# Designing a minibinder against a PaaI family thioesterase

The target is a PaaI family thioesterase from a Nitrospinota bacterium.

Target sequence: MSRSWTREEVERVFQARWQGNFNDLLGFEVLEAAEGFARVAMPVEPRLHQPFGIVHGGALASLADTVGGVGSFVSHPVGTELVTVEMKINFVRPVKEGTLVGEAKALHLGRKTSVWEIRILDDAERLICFASATYMVIKEA

Starting binder sequence: PRVMIIIEADDADDADARPRRFILIGNGKNPRIPLRAELRRLRERLEAAGARNLRIDAVFDDASDEDRRAVREFERELRRR

The predicted pose of the binder on its target:
């Protein structure tokens, strides 16, 4: 039976492990995570801009990958290790500022693989990106 | 995080199903992501999932009085079920 998530485990998984790494550099903040669902915020700061002044597509792709990963991770027992297998992203609308929110919803939750629909929305809930991603368990809990 | 809520819920239709988990983290510092709006989204998701027998653990770390009130109201609303 899966163990309940404690405050210490949530802090360890979504905050302490992120300190000093790429997720921290991009400023990602987990807002909600549940089996089959996740929301992650990325406040826009100038370091996320590409040379012409809009948010870098790589930052958007990184947010999409991360929110799907968070959803996939919480949908498995604590201690499961996952990798991204595939992601496709469409950049629908440019954005320069504000706070972006990635939202992931599972389309398929298998024992070994999961497939996710991902949307990135701006402050007005306009669609910035649409993505799909597949994650795979490489180490079971 | 300034507010963390962890909810475990049973599946009303399958007593053998493992509990589902819902985690909300409210940092409260970004006015464009108000905690009350995130709590409303979570309540709607719990309803859509048919979640029952909710076991709620709310933890505060340097949270504002308003955020604490919002979470207490949220907990009361869920307990009336």
């Amino acid at each position: 039976m899966s163990r309940s998530w404690t405050r210490e485990e949530v802090e360890r998984v979504f905050q302490a492990r992120w300190q000093g790494n790429f997720n921290d550099l991009l400023g990602f903040e987990v807002l909600e995570a549940a089996e089959g669902f996740a929301r992650v915020a990325m406040p826009v700061e100038p370091r996320l801009h590409q040379p012409f002044g809009i948010v870098h597509g790589g930052a958007l792709a990184s947010l999409a990958d991360t929110v799907g990963g968070v959803g996939s991770f919480v949908s498995h027992p604590v201690g499961t290790e996952l990798v991204t297998v595939e992601m496709k992203i469409n950049f629908v609308r440019p954005v320069k500022e504000g706070t972006l929110v990635g939202e992931a919803k599972a389309l398929h939750l298998g024992r070994k693989t999961s497939v996710w629909e991902i949307r990135i929305l701006d402050d007005a809930e306009r669609l910035i990106c649409f993505a799909s991603a597949t994650y795979m368990v490489i180490k079971e809990a | 995080p300034r507010v963390m809520i962890i909810i475990e819920a049973d599946d009303a239709d399958d007593a053998d199903a493992r509990p589902r988990r819902f985690i909300l983290i409210g940092n409260g510092k970004n006015p464009r992501i108000p905690l009350r709006a995130e709590l409303r989204r979570l309540r709607e998701r719990l309803e859509a999932a048919g979640a029952r027998n909710l076991r709620i653990d709310a933890v505060f770390d340097d949270a504002s009085d308003e955020d604490r009130r919002a979470v207490r109201e949220f907990e009361r609303e869920l307990r009336r079920r």

Every structure and outcome here is a prediction, and none comes from measurement.

## The binder's strands and first helix

Should candidate 1, with I to Q at position 23 and V to I at position 59, be considered a downgrade from the starting binder?

Result: Yes, a large predicted downgrade. Binder I23, in the second strand, rests against target W5, V10 and A33 and shares a backbone hydrogen bond with A33. Binder V59, in the third strand, touches target R7. The candidate cannot be placed reliably, perhaps because polar glutamine suits the hydrophobic patch poorly, though either substitution could be responsible. The template, meaning the best design so far, remains the starting binder.

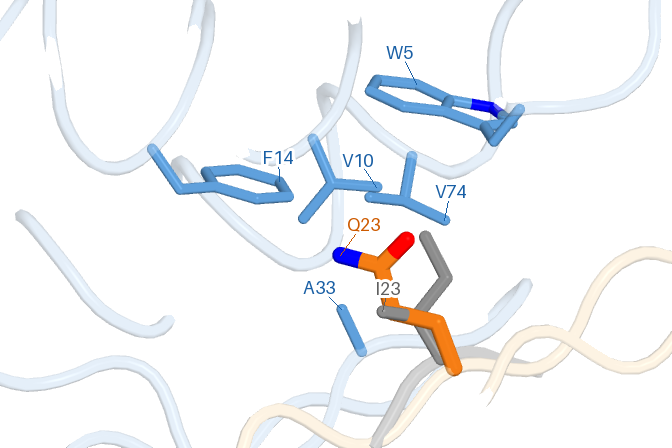
I to Q at position 23, overlaid on the template's pose near target W5, V10 and A33, with the old side chain gray, the new one orange and target residues blue. Only one of the repeated predictions is pictured each time, with dashes for its possible hydrogen bonds; only those that persist from model to model count as bonds in the text.

Does candidate 2, with M to W at position 4 and I to V at position 23, weaken or strengthen the binder's grip?

Result: It greatly weakens the predicted grip. In the first strand, binder M4 lies against target R7, V10 and E11, whereas tryptophan trades V10 for Q15. The shorter valine keeps the backbone bond but packs against only target V10. Either loss of hydrophobic contact may matter, and neither substitution is kept.

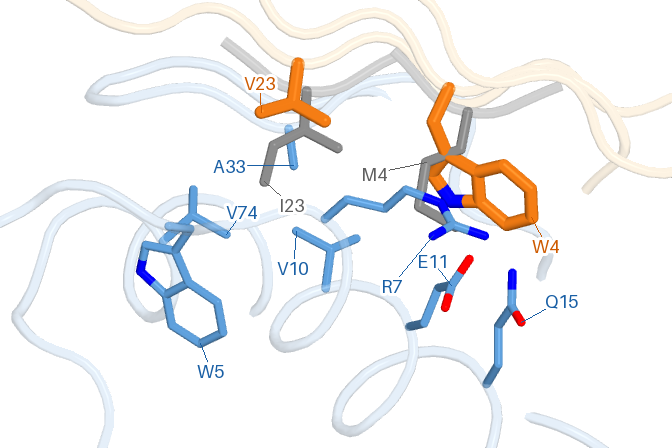
M to W at position 4 and I to V at position 23, with target W5, R7, V10, E11, Q15 and A33.

Is candidate 3, with E to H at position 38, expected to increase affinity?

Result: No; a large decrease is expected. Binder E38, in the first helix, forms a salt bridge with target R39 despite sitting near negatively charged target E32. Histidine touches target L31 instead, and some strand packing disappears. The salt bridge apparently outweighs the repulsion, and E38 stays.

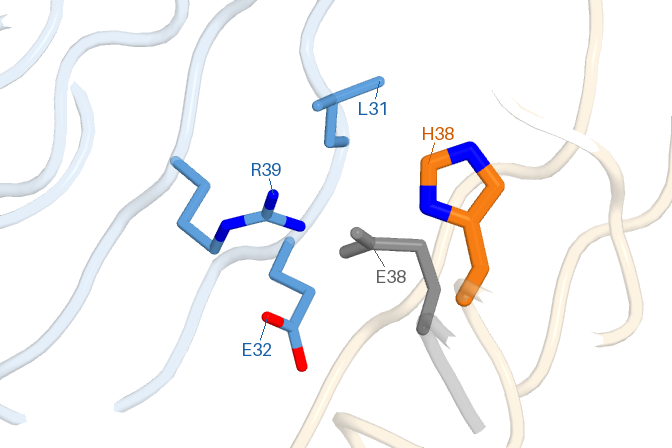
E to H at position 38, with target L31, E32 and R39.

Is candidate 4, with P to N at position 1 and R to V at position 45, a downgrade from the template?

Result: Yes, a severe predicted downgrade. Binder P1, at the chain's tip, touches target Q15, while helix residue R45 contacts target F37 and forms a salt bridge with target E32. No dependable pose emerges. Valine cannot supply that charge pairing, a plausible but untested cause. Both substitutions are dropped.

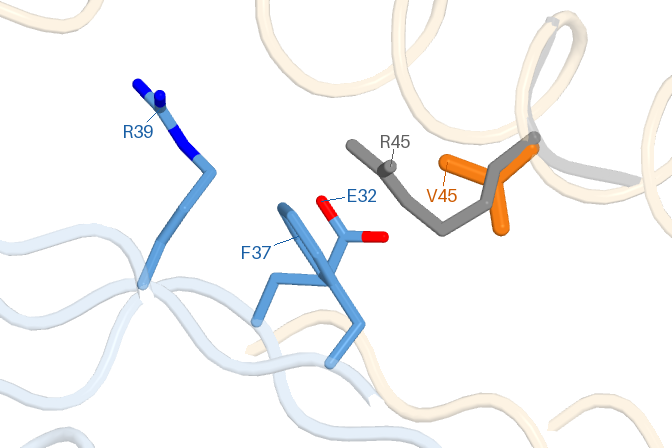
R to V at position 45, overlaid on the template's pose near target E32, F37 and R39.

Does candidate 5, with L to F at position 42, loosen or tighten the grip?

Result: It tightens the modelled grip. Binder L42, in the helix, only grazes target E32, whereas phenylalanine packs against it. The larger ring probably fills spare room, although binder I23 and I25 each lose some packing. This candidate becomes the template.

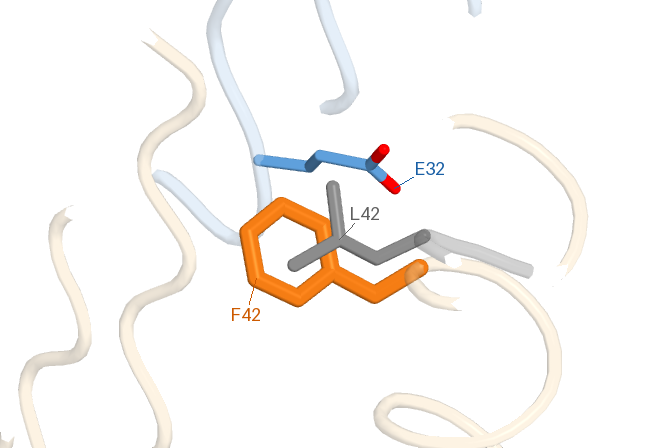
L to F at position 42, with target E32.

Should candidate 6, with I to N at position 23, be expected to raise affinity?

Result: No; a steep fall is expected. Binder I23 now packs against target V10 and A33, and with asparagine no reliable pose is found. This lone substitution suggests that the patch tolerates a polar amide poorly. I23 stays.

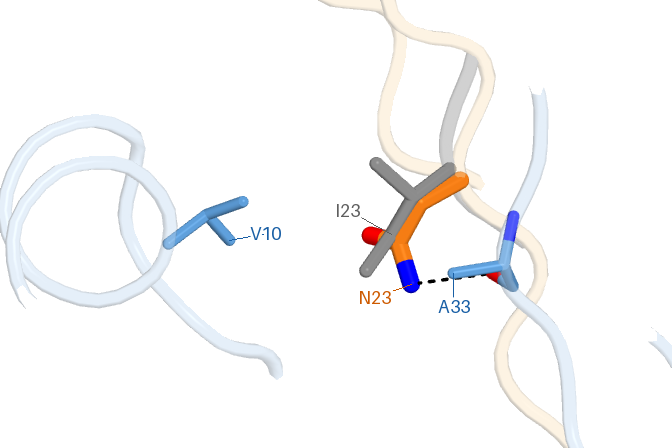
I to N at position 23, with target V10 and A33.

Does candidate 7, with L to F at position 24 and V to S at position 59, count as a downgrade?

Result: No, a predicted upgrade. Binder position 24, in the second strand, only brushes target L31 and E32 with either side chain. Serine replaces valine's packing against target R7 with a hydrogen bond, and binder P1 gains contacts with target R7 and E11. A hydroxyl may suit arginine better, but the substitutions are not tested apart. Both enter the template.

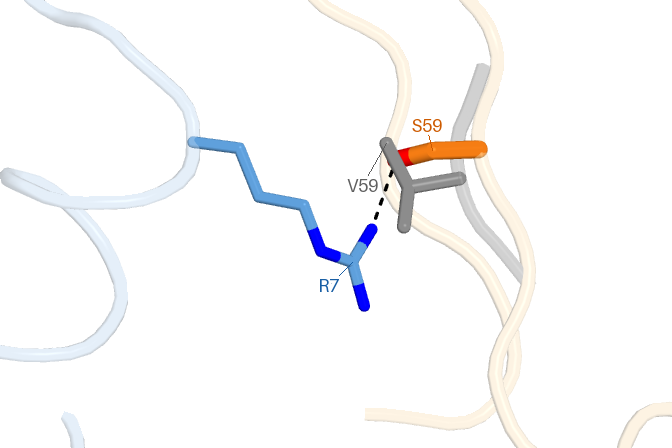
V to S at position 59, with target R7.

## The interface and its margins

Does candidate 8, with A to P at position 15 and F to Y at position 22, weaken or strengthen the grip?

Result: Neither; the predicted grip is essentially unchanged. Binder loop position 15 has no lasting target contact either way. Both rings at position 22, in the second strand, lie against target A34, so the added hydroxyl seems unimportant. The template stands.

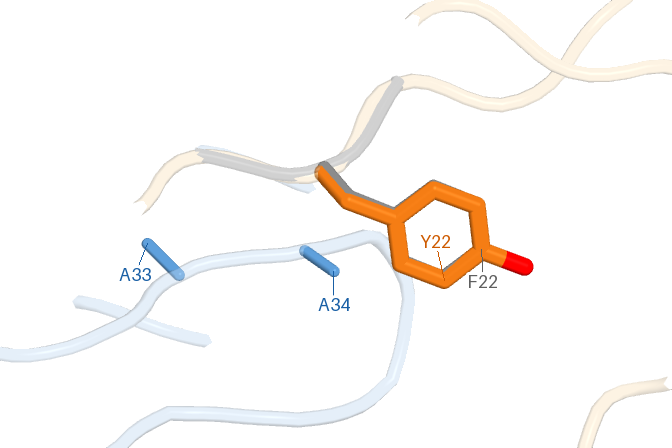
F to Y at position 22, with target A33 and A34.

Is higher affinity expected for candidate 9, with M to F at position 4 and R to F at position 45?

Result: No; much lower affinity is expected. Binder F4 keeps methionine's contacts with target R7 and V10 and adds E11 and Q15. Binder F45 still touches target F37 but loses the salt bridge to target E32, and binder N30 loses its hydrogen bond to target T99. Lost polar contacts may outweigh the extra packing, or the ring at position 4 may fit badly. Neither is kept.

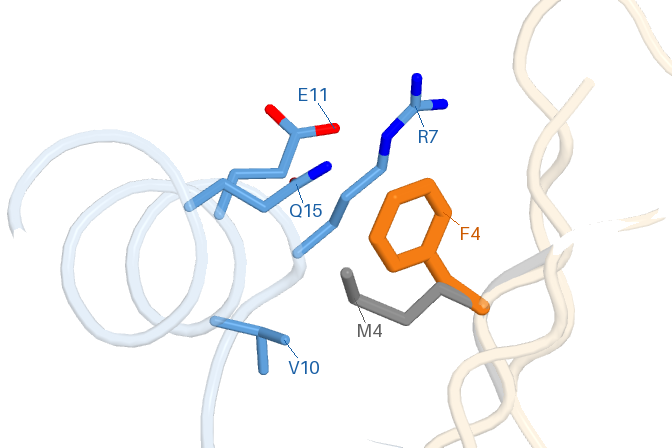
M to F at position 4, with target R7, V10, E11 and Q15.

Is candidate 10, with E to R at position 44, a step down from the template?

Result: No, essentially a lateral move in the prediction. Neither side chain at this binder helix position steadily touches the target, which probably explains why reversing the charge matters little. E44 stays.

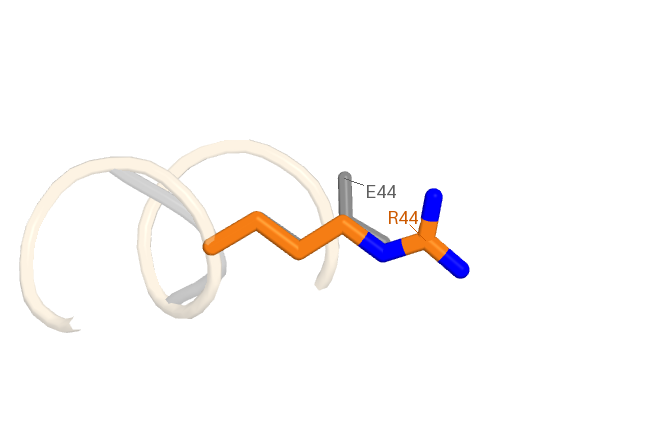
E to R at position 44, with no target residue near enough to draw.

Does candidate 11, with G to H at position 26 and A to T at position 58, weaken or strengthen the grip?

Result: It strengthens the computed grip. These binder positions, in the second and third strands, make no lasting target contact before or after. Elsewhere, binder R21 gains a hydrogen bond to the backbone of target W5, and binder N27 one to target E29, while binder P1 and I23 lose contacts. The contacts do not clearly explain the gain. Both substitutions join the template.

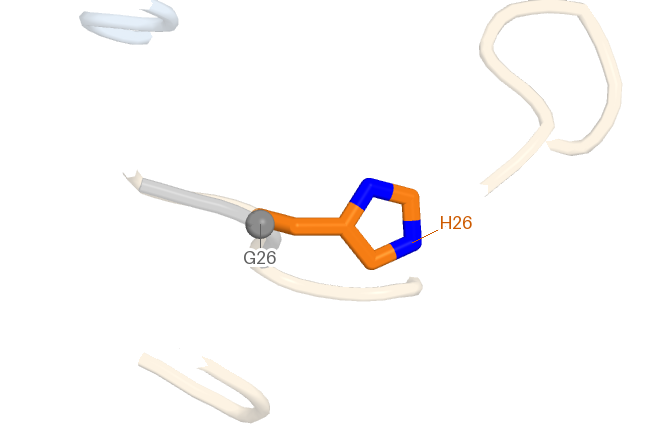
G to H at position 26, with no target residue near enough to draw.

## The pairing strand and neighbouring loop

Is candidate 12, with M to R at position 4 and I to R at position 25, expected to increase affinity?

Result: No; a large decrease is expected. Binder R4 loses methionine's packing against target R7 and V10 and puts a positive charge beside R7. In the second strand, binder R25 retains isoleucine's contact with target V30 and backbone bond to target L31, adding contact with F14 and a salt bridge to E11. Repulsion at position 4 is a possible cause, but is not isolated. The template stands.

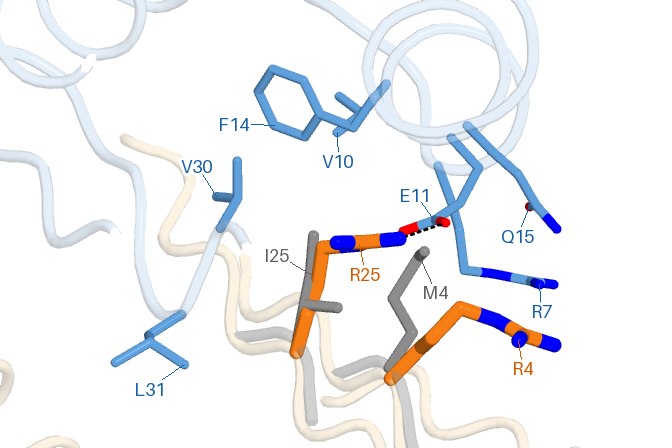
M to R at position 4 and I to R at position 25, with target R7, V10, E11, F14, V30 and L31.

Should candidate 13, with R to G at position 20 and I to S at position 23, be considered a downgrade?

Result: Yes, a large predicted downgrade. Glycine removes binder R20's glancing contact with target E35 and may loosen the second strand. Serine keeps the contacts with target A33 but loses isoleucine's packing against target V10 and V74, probably leaving the patch underfilled. Neither is carried forward.

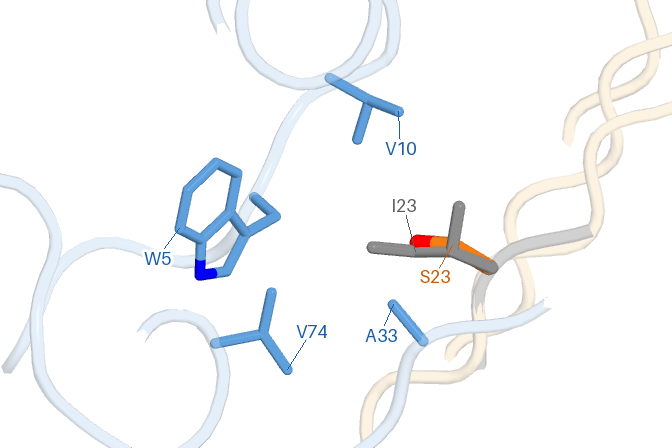
I to S at position 23, with target W5, V10, A33 and V74.

Does candidate 14, with I to V at position 6 and R to Y at position 32, loosen or tighten the grip?

Result: Neither; the modelled grip is about the same. Binder position 6, in the first strand, still touches target R7. At loop position 32, tyrosine keeps arginine's contacts with target G98 and T99 and replaces the salt bridge to D123 with packing, which may compensate. The template is retained.

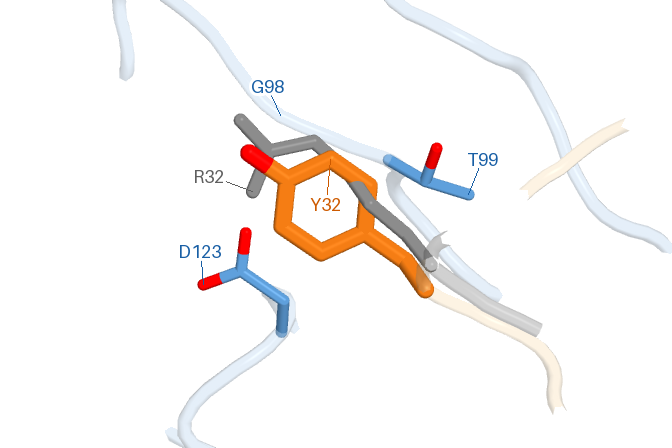
R to Y at position 32, with target G98, T99 and D123.

Is candidate 15, with F to Y at position 22 alone, expected to raise affinity?

Result: No; essentially no change is expected. Either ring rests against target A34, again suggesting that the hydroxyl adds little. Binder F22 stays.

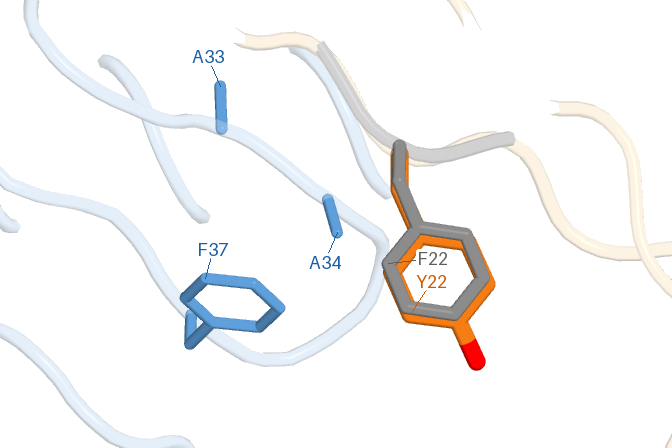
F to Y at position 22, with target A33, A34 and F37.

Is candidate 16, with R to K at position 21 and F to L at position 24, a downgrade?

Result: No, a predicted lateral move. Binder R21, in the second strand, touches target S4 and W5 and bonds to the W5 backbone, whereas lysine hydrogen-bonds to S4. Leucine, like phenylalanine, only skims the target. This reversal hints that serine drives candidate 7's gain, though the lysine prevents a clean comparison. The template stands.

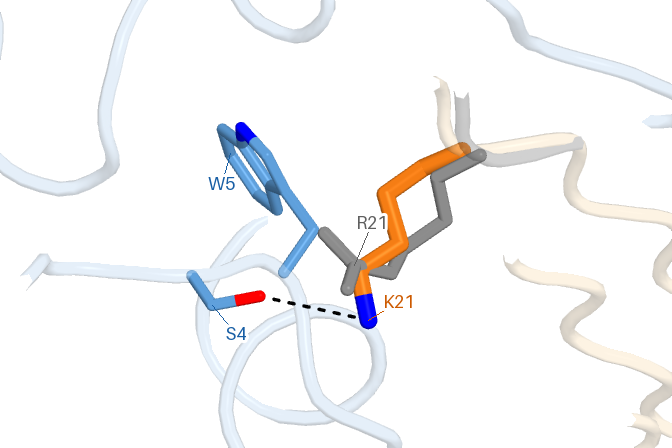
R to K at position 21, with target S4 and W5.

Does candidate 17, with I to R at position 33, weaken or strengthen the grip?

Result: It weakens the predicted grip. Binder I33, in the loop, lies against target L31 and T99. Arginine instead touches target V101 and forms a salt bridge with target D123, but approaches positively charged target R39, while binder R32 loses its packing. Repulsion and lost packing probably outweigh the new bridge. I33 stays.

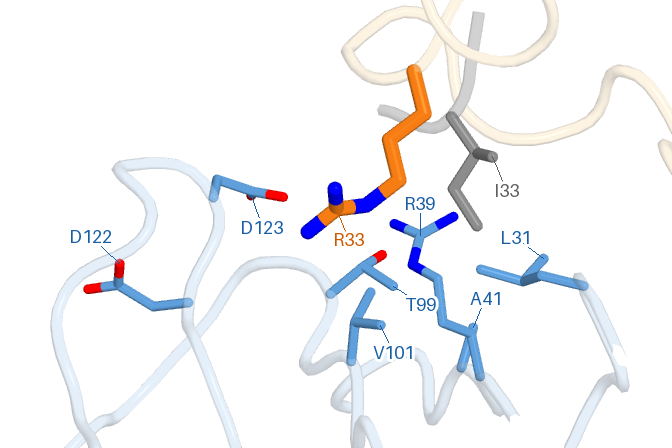
I to R at position 33, with target L31, R39, T99, V101 and D123.

Is candidate 18, with I to T at position 23, expected to increase affinity?

Result: No; a decrease is expected. Threonine keeps the backbone bond and the packing against target V10 and A33, but no longer reaches target V74. Its methyl group may preserve some hydrophobic contact, making the loss milder than with asparagine. Binder I23 stays.

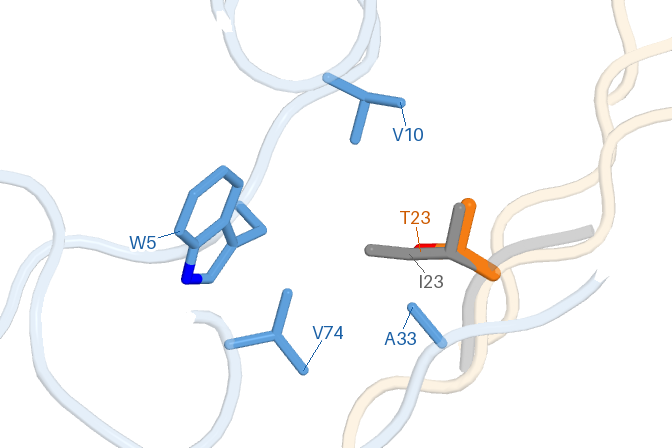
I to T at position 23, with target W5, V10, A33 and V74.

## The whole interface

The best design is candidate 11, predicted to be far better than the start, with a confidently modelled interface. It carries L to F at positions 24 and 42, G to H at position 26, A to T at position 58 and V to S at position 59.

Final binder sequence: PRVMIIIEADDADDADARPRRFIFIHNGKNPRIPLRAELRRFRERLEAAGARNLRIDTSFDDASDEDRRAVREFERELRRR

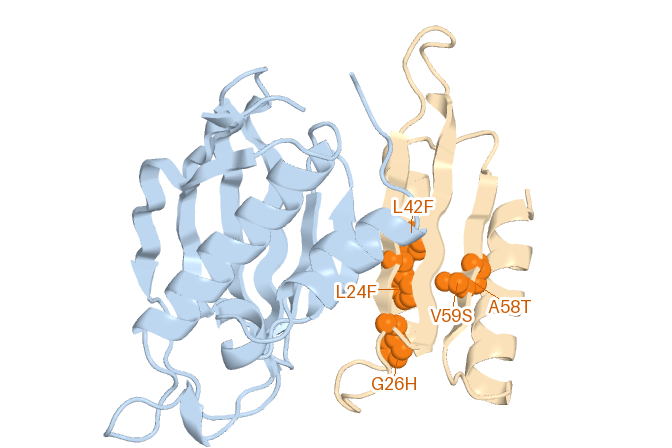
The final complex, with the target pale blue, the binder pale orange and side chains that differ from the start as orange spheres.

The predictions favor a binder strand whose positions 23 and 25 pair with the backbone of target A33 and L31. Isoleucine is the best residue tried at position 23, covering target V10, A33 and V74, and it also beats arginine at loop position 33. In the binder's helix, they favor acidic E38 opposite target R39, aromatic F42 against target E32, and probably basic R45 paired with that same E32. Binder M4, I25, H26, T58 and S59 have support only from paired substitutions.

Binder positions 6, 15, 21, 22, 24, 32 and 44 appear to tolerate the alternatives tried. The predictions argue against polar or smaller side chains at position 23, breaking the helix's salt bridges to the target, and trading hydrophobic packing for positive charge beside target R7 or R39.